Nanobody design against a PqqD family protein

The target is a PqqD family protein from Acidobacteriota.

Target sequence: MRPIARTNDLVVKRDTGQLYIEDVVNRKYIFLNPTSAYVWEKCDGKKDESAIAQEMGKDLGVDVSESFVSQIMNNLFAEELLVPEFM

Starting nanobody, numbered sequentially along the chain: QVQLVESGGGLVQAGGSLRLSCAASGFTISNSELWWYRQAPGKEREWVAAIIDGNGATWYADSVKGRFTISRDNAKNTVYLQMNSLKPEDTAVYYCNVSQYNSRGRLDNYWGQGTQVTVSA

Structure prediction before any mutation:
Amino acid sequence: MRPIARTNDLVVKRDTGQLYIEDVVNRKYIFLNPTSAYVWEKCDGKKDESAIAQEMGKDLGVDVSESFVSQIMNNLFAEELLVPEFM
Amino acid sequence: QVQLVESGGGLVQAGGSLRLSCAASGFTISNSELWWYRQAPGKEREWVAAIIDGNGATWYADSVKGRFTISRDNAKNTVYLQMNSLKPEDTAVYYCNVSQYNSRGRLDNYWGQGTQVTVSA
């Protein structure tokens, strides 16, 4: 529920709030638009969807739903860019 | 069959206005993140405006806030960018992007071909 952004085996290029990621293990290239990049970079093992939506709403000055963040997190999991939290 | 076609670009004097259109075919835009990007010569493509949530939440790059307005017309399946108070620094190719999740939960990104905007001093 509080995932961690994967950092291993990725080559990340940041450009104006968006990310271009090479995943060297899975041999694929992933583009993260600015909202996906924001959510990915907030995944530190301490924040769930609700916490990220709240931060995002404040940081961006817009109303951000929890379901919008959940959709992004599900995609980030499907792209293997998140790991679950561990104790 | 999926297409995005931008139009409305052109040459305009500084201080002028343009309205860009992006017509989608082969899919509907109603449940999508809607973006405008631009790319100036020798620079990386950068986002300028977005509709980021189904309830119409909009987001703007600092460089265009108060001058640009993104909107949509779901009946026409079209995204718009109203650009006012144009500056020479706004000169770029403008691209429409539609980002939507497919039935497998993956994000599909659709890009248009771009439309040139040139702002003369």

All structures and effects on binding here are presumably sensible estimates from structure prediction, and none has been measured.

The first design makes the changes E33T/T58I, and computed binding goes down sharply. In the starting nanobody, Glu33 of CDR1 hydrogen-bonds to the target's Asn33 and Thr35 and lies against its Phe68, while Thr58 of CDR2 only grazes target Val62. The variant has no reliable pose to inspect. A threonine may be too short to reach the glutamate's partners, though the two changes cannot be separated.

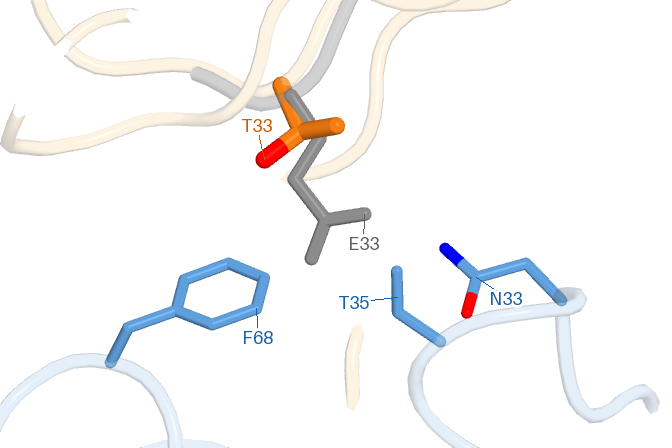
E33T laid onto the earlier pose, with the old side chain in gray, the new one in orange and target Asn33, Thr35 and Phe68 in blue. Here and below, any dashes link polar atoms that lie close in one sampled model; the text counts only contacts that most of the models share.

With D53Y/Y101R, computed binding also drops a long way. The binder's Asp53 hydrogen-bonds to the side chain and backbone of target Ser65, and Tyr101 in CDR3 rests on the helix bearing target Gln71 and Asn75. The prediction settles on no clear placement. Plausibly a large ring fits poorly beside Ser65, or a flexible, charged arginine cannot replace tyrosine's flat face.

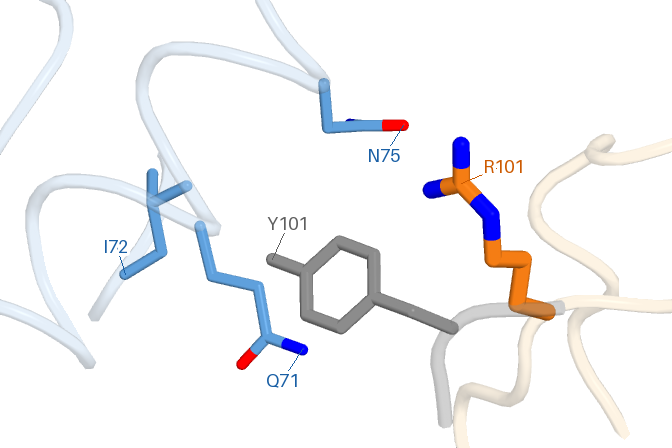
Y101R laid onto the earlier pose, with target Gln71, Ile72 and Asn75.

T58L/W59I sends computed binding up substantially and becomes the working design. Binder residue 58 still only skims target Val62. At 59, the tryptophan lay across target Pro34, Thr35 and Leu60, whereas the isoleucine sits against Leu60 and Val62. A compact, branched side chain probably nests better between these aliphatic residues, although Leu58 may contribute too.

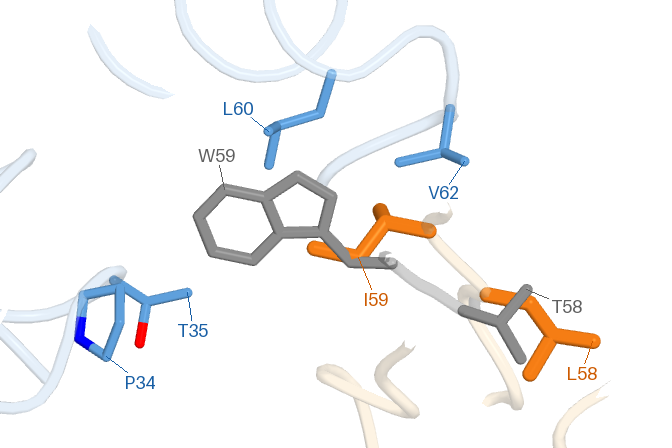
W59I and T58L with target Pro34, Thr35, Leu60 and Val62.

Next comes W35E/L107F, and computed binding falls steeply. The binder's Trp35 had covered target Pro34 and Thr35 at the start of a helix, and Leu107 had lain along target Phe31, Leu32 and Asn33. The new complex is too uncertain to read. Glutamate puts a charge where a broad ring was, and phenylalanine may crowd the space that leucine filled.

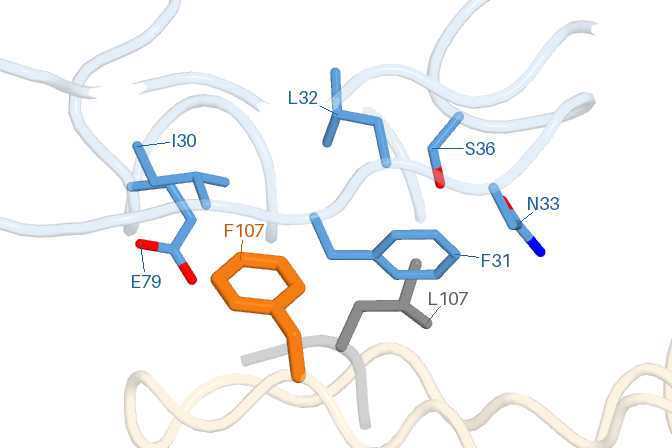
L107F laid onto the earlier pose, with target residues including Phe31, Leu32 and Asn33.

Computed binding goes far down for I52Y/G105Y as well. Ile52 in CDR2 fits against target Thr35 and Phe68, and Gly105 in CDR3 passes lightly by target Asn75 and Glu79. Both changes add bulk, and no dependable pose results. Crowding at the already engaged position 52 is a reasonable suspicion, but remains unproven.

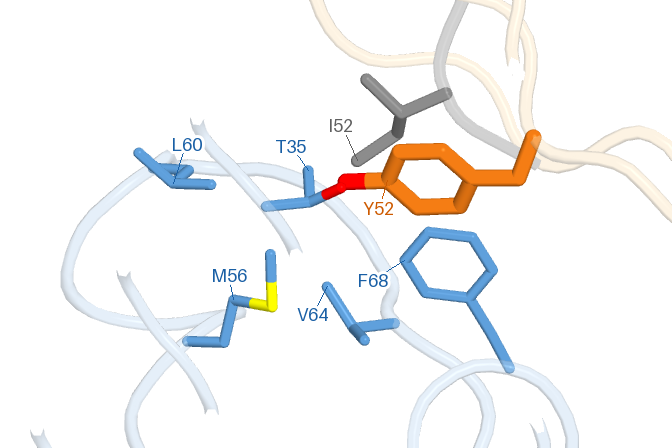
I52Y with target Thr35, Met56, Leu60, Val64 and Phe68.

For N55G/L58V, computed binding goes up, and both changes enter the working design. Binder position 55 has no consistent contact before or after, and Val58 just brushes target Val62, as leucine did. Farther away, the binder's Arg106 now leans on target Glu79. The local contacts do not explain the gain; glycine may ease the CDR2 turn while valine suits the adjoining strand.

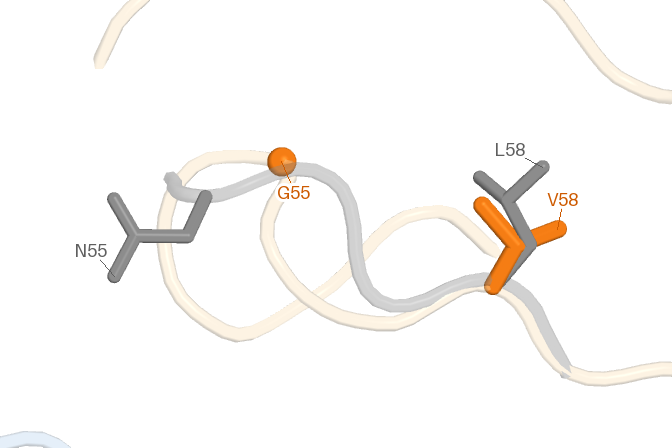
L58V and N55G, with no target residue near enough to be drawn.

V58T/I59W restores two starting residues, and computed binding goes down heavily. Position 58 remains marginal, but Trp59 reaches only target Leu60, giving up isoleucine's contact with Val62. The binder's Asp53 also lets go of target Ser65 and Phe68, and a new hydrogen bond from Ser99 to target Asn33 evidently does not compensate. This reinforces the earlier preference at 58 and 59 without separating them.

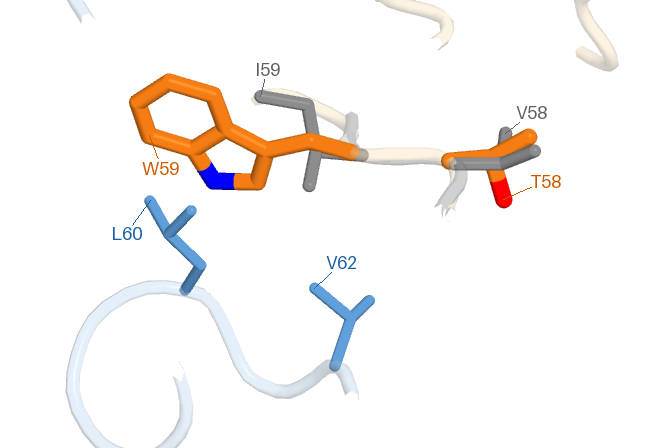
I59W and V58T with target Leu60 and Val62.

The design D53F/R106H brings a large fall in computed binding. Phe53 keeps the contact with target Phe68 but cannot make aspartate's hydrogen bonds to Ser65. His106 still meets target Glu79 and hydrogen-bonds to it, but arginine's salt bridge is gone. Either loss could matter, and a mostly neutral histidine is probably a weaker partner for a carboxylate.

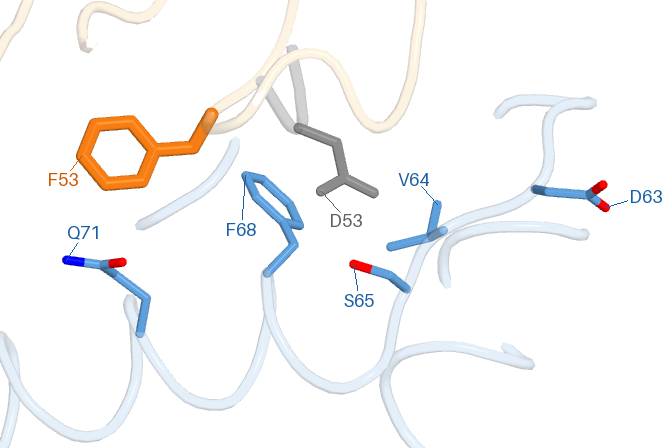
D53F with target Asp63, Val64, Ser65, Phe68 and Gln71.

Under D53N/I59W, computed binding again goes down markedly. Asn53 still hydrogen-bonds to target Ser65 and now reaches Val64 and the Asp63 backbone, though it leaves Phe68. Trp59 returns to target Pro34, Thr35 and Leu60 at the expense of Val62. The framework gains some contact, while CDR3 loses its hold on target Asn33, Ser36 and Glu79. Since asparagine stays well engaged and Trp59 has now featured in both recent reversions, the tryptophan is the likelier cause.

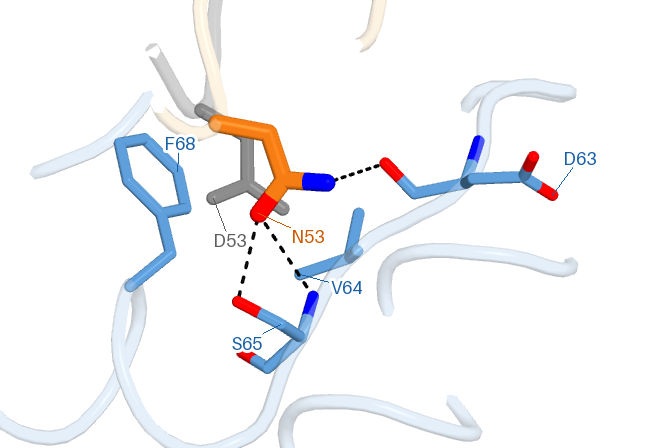
D53N with target Asp63, Val64, Ser65 and Phe68.

E33I/S99G takes computed binding down by a wide margin. Isoleucine cannot reproduce the hydrogen bonds from the binder's Glu33 to target Asn33 and Thr35, and glycine removes the Ser99 side chain that sat against that same asparagine. The nanobody finds no convincing position. Both replacements of Glu33 have ended this way, which suggests a need for a long polar side chain, though each came with another change.

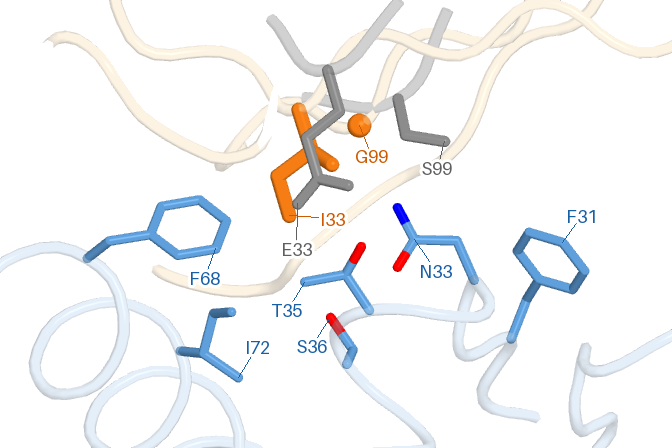
E33I and S99G with target residues including Asn33, Thr35 and Phe68.

With D53M/A57I, computed binding stays about level, and the working design is kept. Met53 trades the hydrogen bonds to target Ser65 for nonpolar contact with Val64, still touching Phe68, and Ile57 meets target Val62 as alanine did. The framework picks up hydrogen bonds to target Thr16 and Gln18, while the binder's Glu33 and Ile52 slip off Phe68. So the Ser65 bonds appear replaceable, perhaps by a flexible hydrophobic chain, at least alongside Ile57.

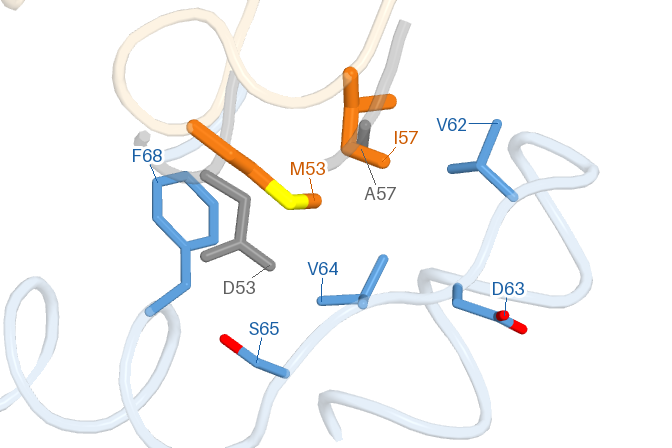
D53M and A57I with target Val62, Asp63, Val64, Ser65 and Phe68.

G105F/N109M likewise leaves computed binding essentially unchanged and is not carried forward. Phe105 lies on target Asn74 and makes a backbone hydrogen bond to Asn75, where glycine had little contact. Met109 keeps asparagine's contact with target Phe31 and extends to Asn33. Meanwhile the binder's Ser99 and Leu107 come away from Asn33 and Phe31 respectively, so the gains may simply be offset. Position 105 can evidently accommodate a ring.

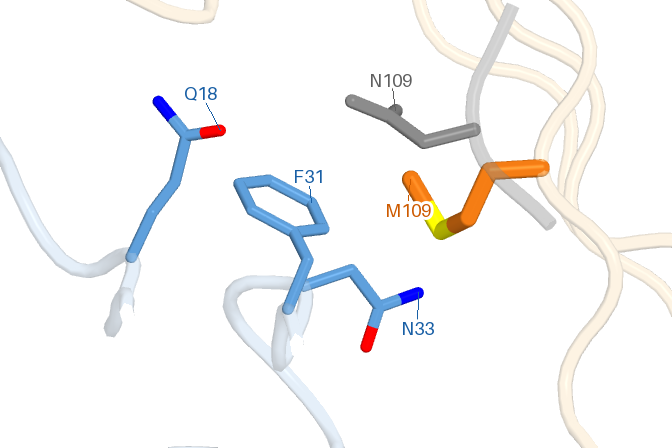
N109M with target Gln18, Phe31 and Asn33.

On making I59A/Y101I, computed binding goes down strongly. Ala59 touches target Leu60 but no longer reaches Val62. Ile101 has only a glancing contact with target Asn75, against which tyrosine had rested while hydrogen-bonding to Ser36. The whole nanobody shifts, loosening Glu33, Trp35 and Asp53. The smaller side chains probably give too little support at these two sites.

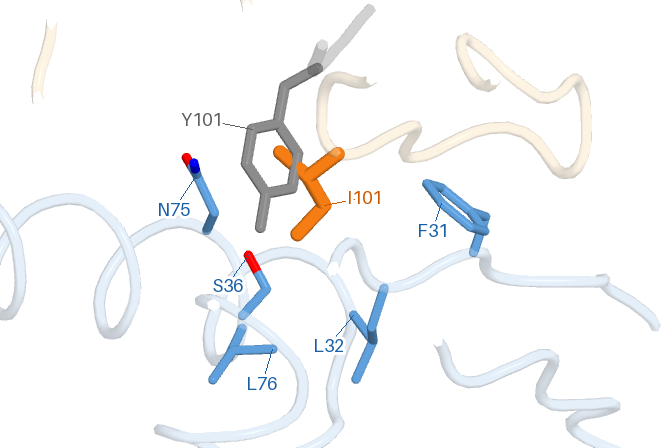
Y101I with the old binder laid onto the new pose, showing target residues including Ser36 and Asn75.

The pair G54A/G105N lowers computed binding greatly. Binder position 54 has no lasting target contact as either residue, and Asn105 only skirts target Asn75 and Ala78. The framework adds contacts, but in CDR2, Ile52 leaves target Phe68 and Asp53 loses its hydrogen bonds to Ser65. These losses flank position 54 closely in the chain, hinting that the turn needs glycine's backbone freedom.

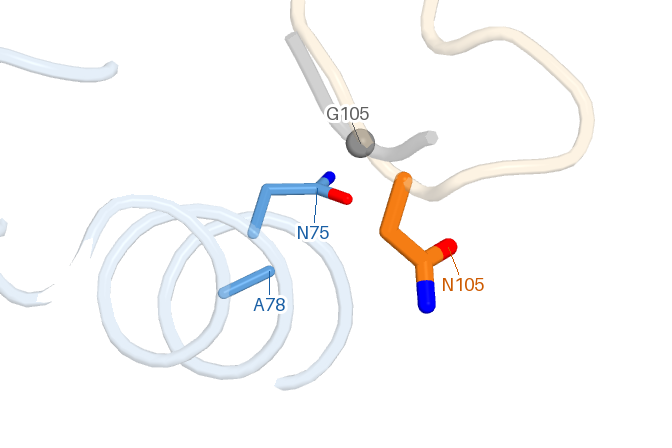
G105N with target Asn75 and Ala78.

When the change at 105 comes as G105N/L107A, computed binding goes up, and this becomes the working design. Asn105 now settles against target Asn74, with a backbone hydrogen bond to Asn75. Ala107 abandons leucine's contacts with target Phe31, Leu32 and Asn33 and sits loosely near Asn75 and Glu79. The binder's Trp35 gains target Asn33 and the framework engages Asp15 and Gln18, while Tyr101 loses its bond to Ser36. A smaller residue at 107 may let CDR3 reseat on the helix. Asn105 is clearly tolerated here, which casts further suspicion on Ala54 in the previous design.

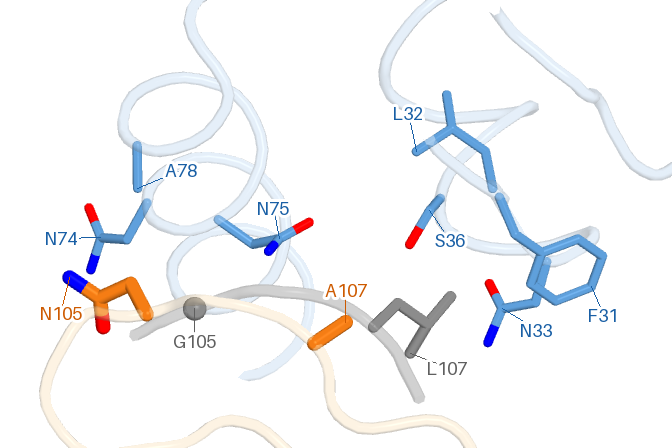
L107A and G105N with target residues including Phe31, Leu32, Asn33, Asn74 and Asn75.

G56E/Y101K produces a steep drop in computed binding. Gly56 was just within reach of target Asp63, and Glu56 makes no stable contact, possibly repelled by the like charge. Lys101 scarcely meets target Gln71 and Asn75, where the tyrosine ring lay flat, and the binder's Asn105 loses its grip on Asn74 and Asn75. The ring may therefore help hold CDR3 against this helix.

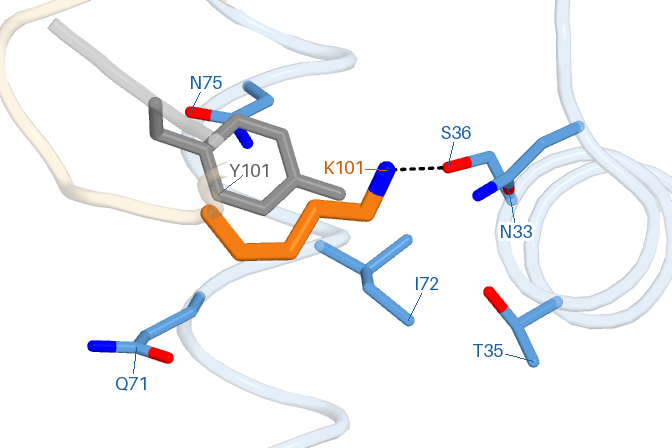
Y101K with target residues including Gln71, Ile72 and Asn75.

With W35L/R106E, computed binding goes down severely. The binder's Trp35 had spanned target Asn33, Pro34 and Thr35. Arg106, despite lying near target Lys28, had formed a salt bridge with Glu79 and a hydrogen bond to the Ala78 backbone. No trustworthy pose emerges, but leucine offers less surface than tryptophan, and glutamate would face Glu79 with the same charge.

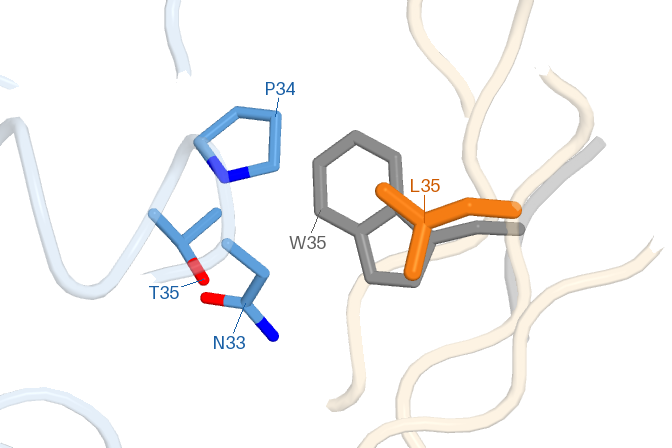
W35L with target Asn33, Pro34 and Thr35.

The best design overall is thus the one reached with G105N/L107A. Relative to the start it carries N55G/T58V/W59I/G105N/L107A, its computed binding is far higher, and its interface is predicted with confidence.

Final sequence: QVQLVESGGGLVQAGGSLRLSCAASGFTISNSELWWYRQAPGKEREWVAAIIDGGGAVIYADSVKGRFTISRDNAKNTVYLQMNSLKPEDTAVYYCNVSQYNSRNRADNYWGQGTQVTVSA

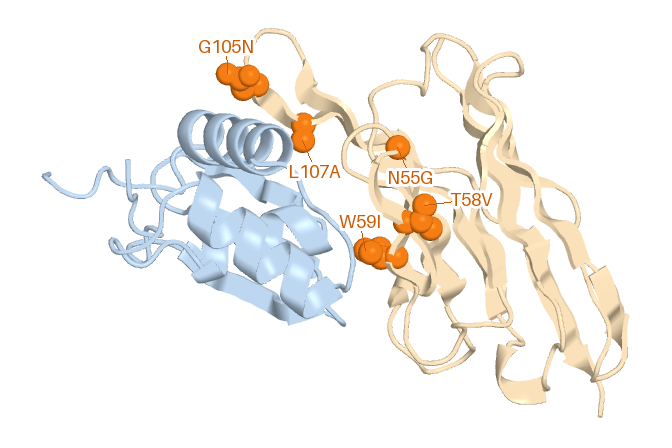
The whole final complex, with the target in pale blue, the binder in pale orange and side chains that differ from the start as orange spheres.

Because the changes came in pairs, what this target wants is inferred from patterns. At target Asn33, Pro34 and Thr35, the predictions favor a long hydrogen-bonding glutamate at binder position 33 and a broad tryptophan at 35. For the hydrophobic patch of target Leu60, Val62 and Phe68, they favor medium, branched side chains, with isoleucine at 52 and 59 and valine at the peripheral position 58. Aspartate at 53 suits target Ser65, although methionine does as well when paired with Ile57, and glycines at 54 to 56 appear to suit the turn.

Along the target helix from Gln71 to Glu79, the predictions favor tyrosine at binder position 101, a positive arginine at 106, and asparagine at 105 together with a small alanine at 107. The binder's Asn109 and Trp111 complete the interface at target Phe31. They argue against aromatic bulk at 52, 53, 59 and 107, against shrinking 59 to alanine or reversing the charge at 106, and against replacing Glu33, Trp35 or Tyr101. Extra framework contacts near target Asp15 and Gln18 accompany both rises and falls in computed binding, so they are a poor guide by themselves.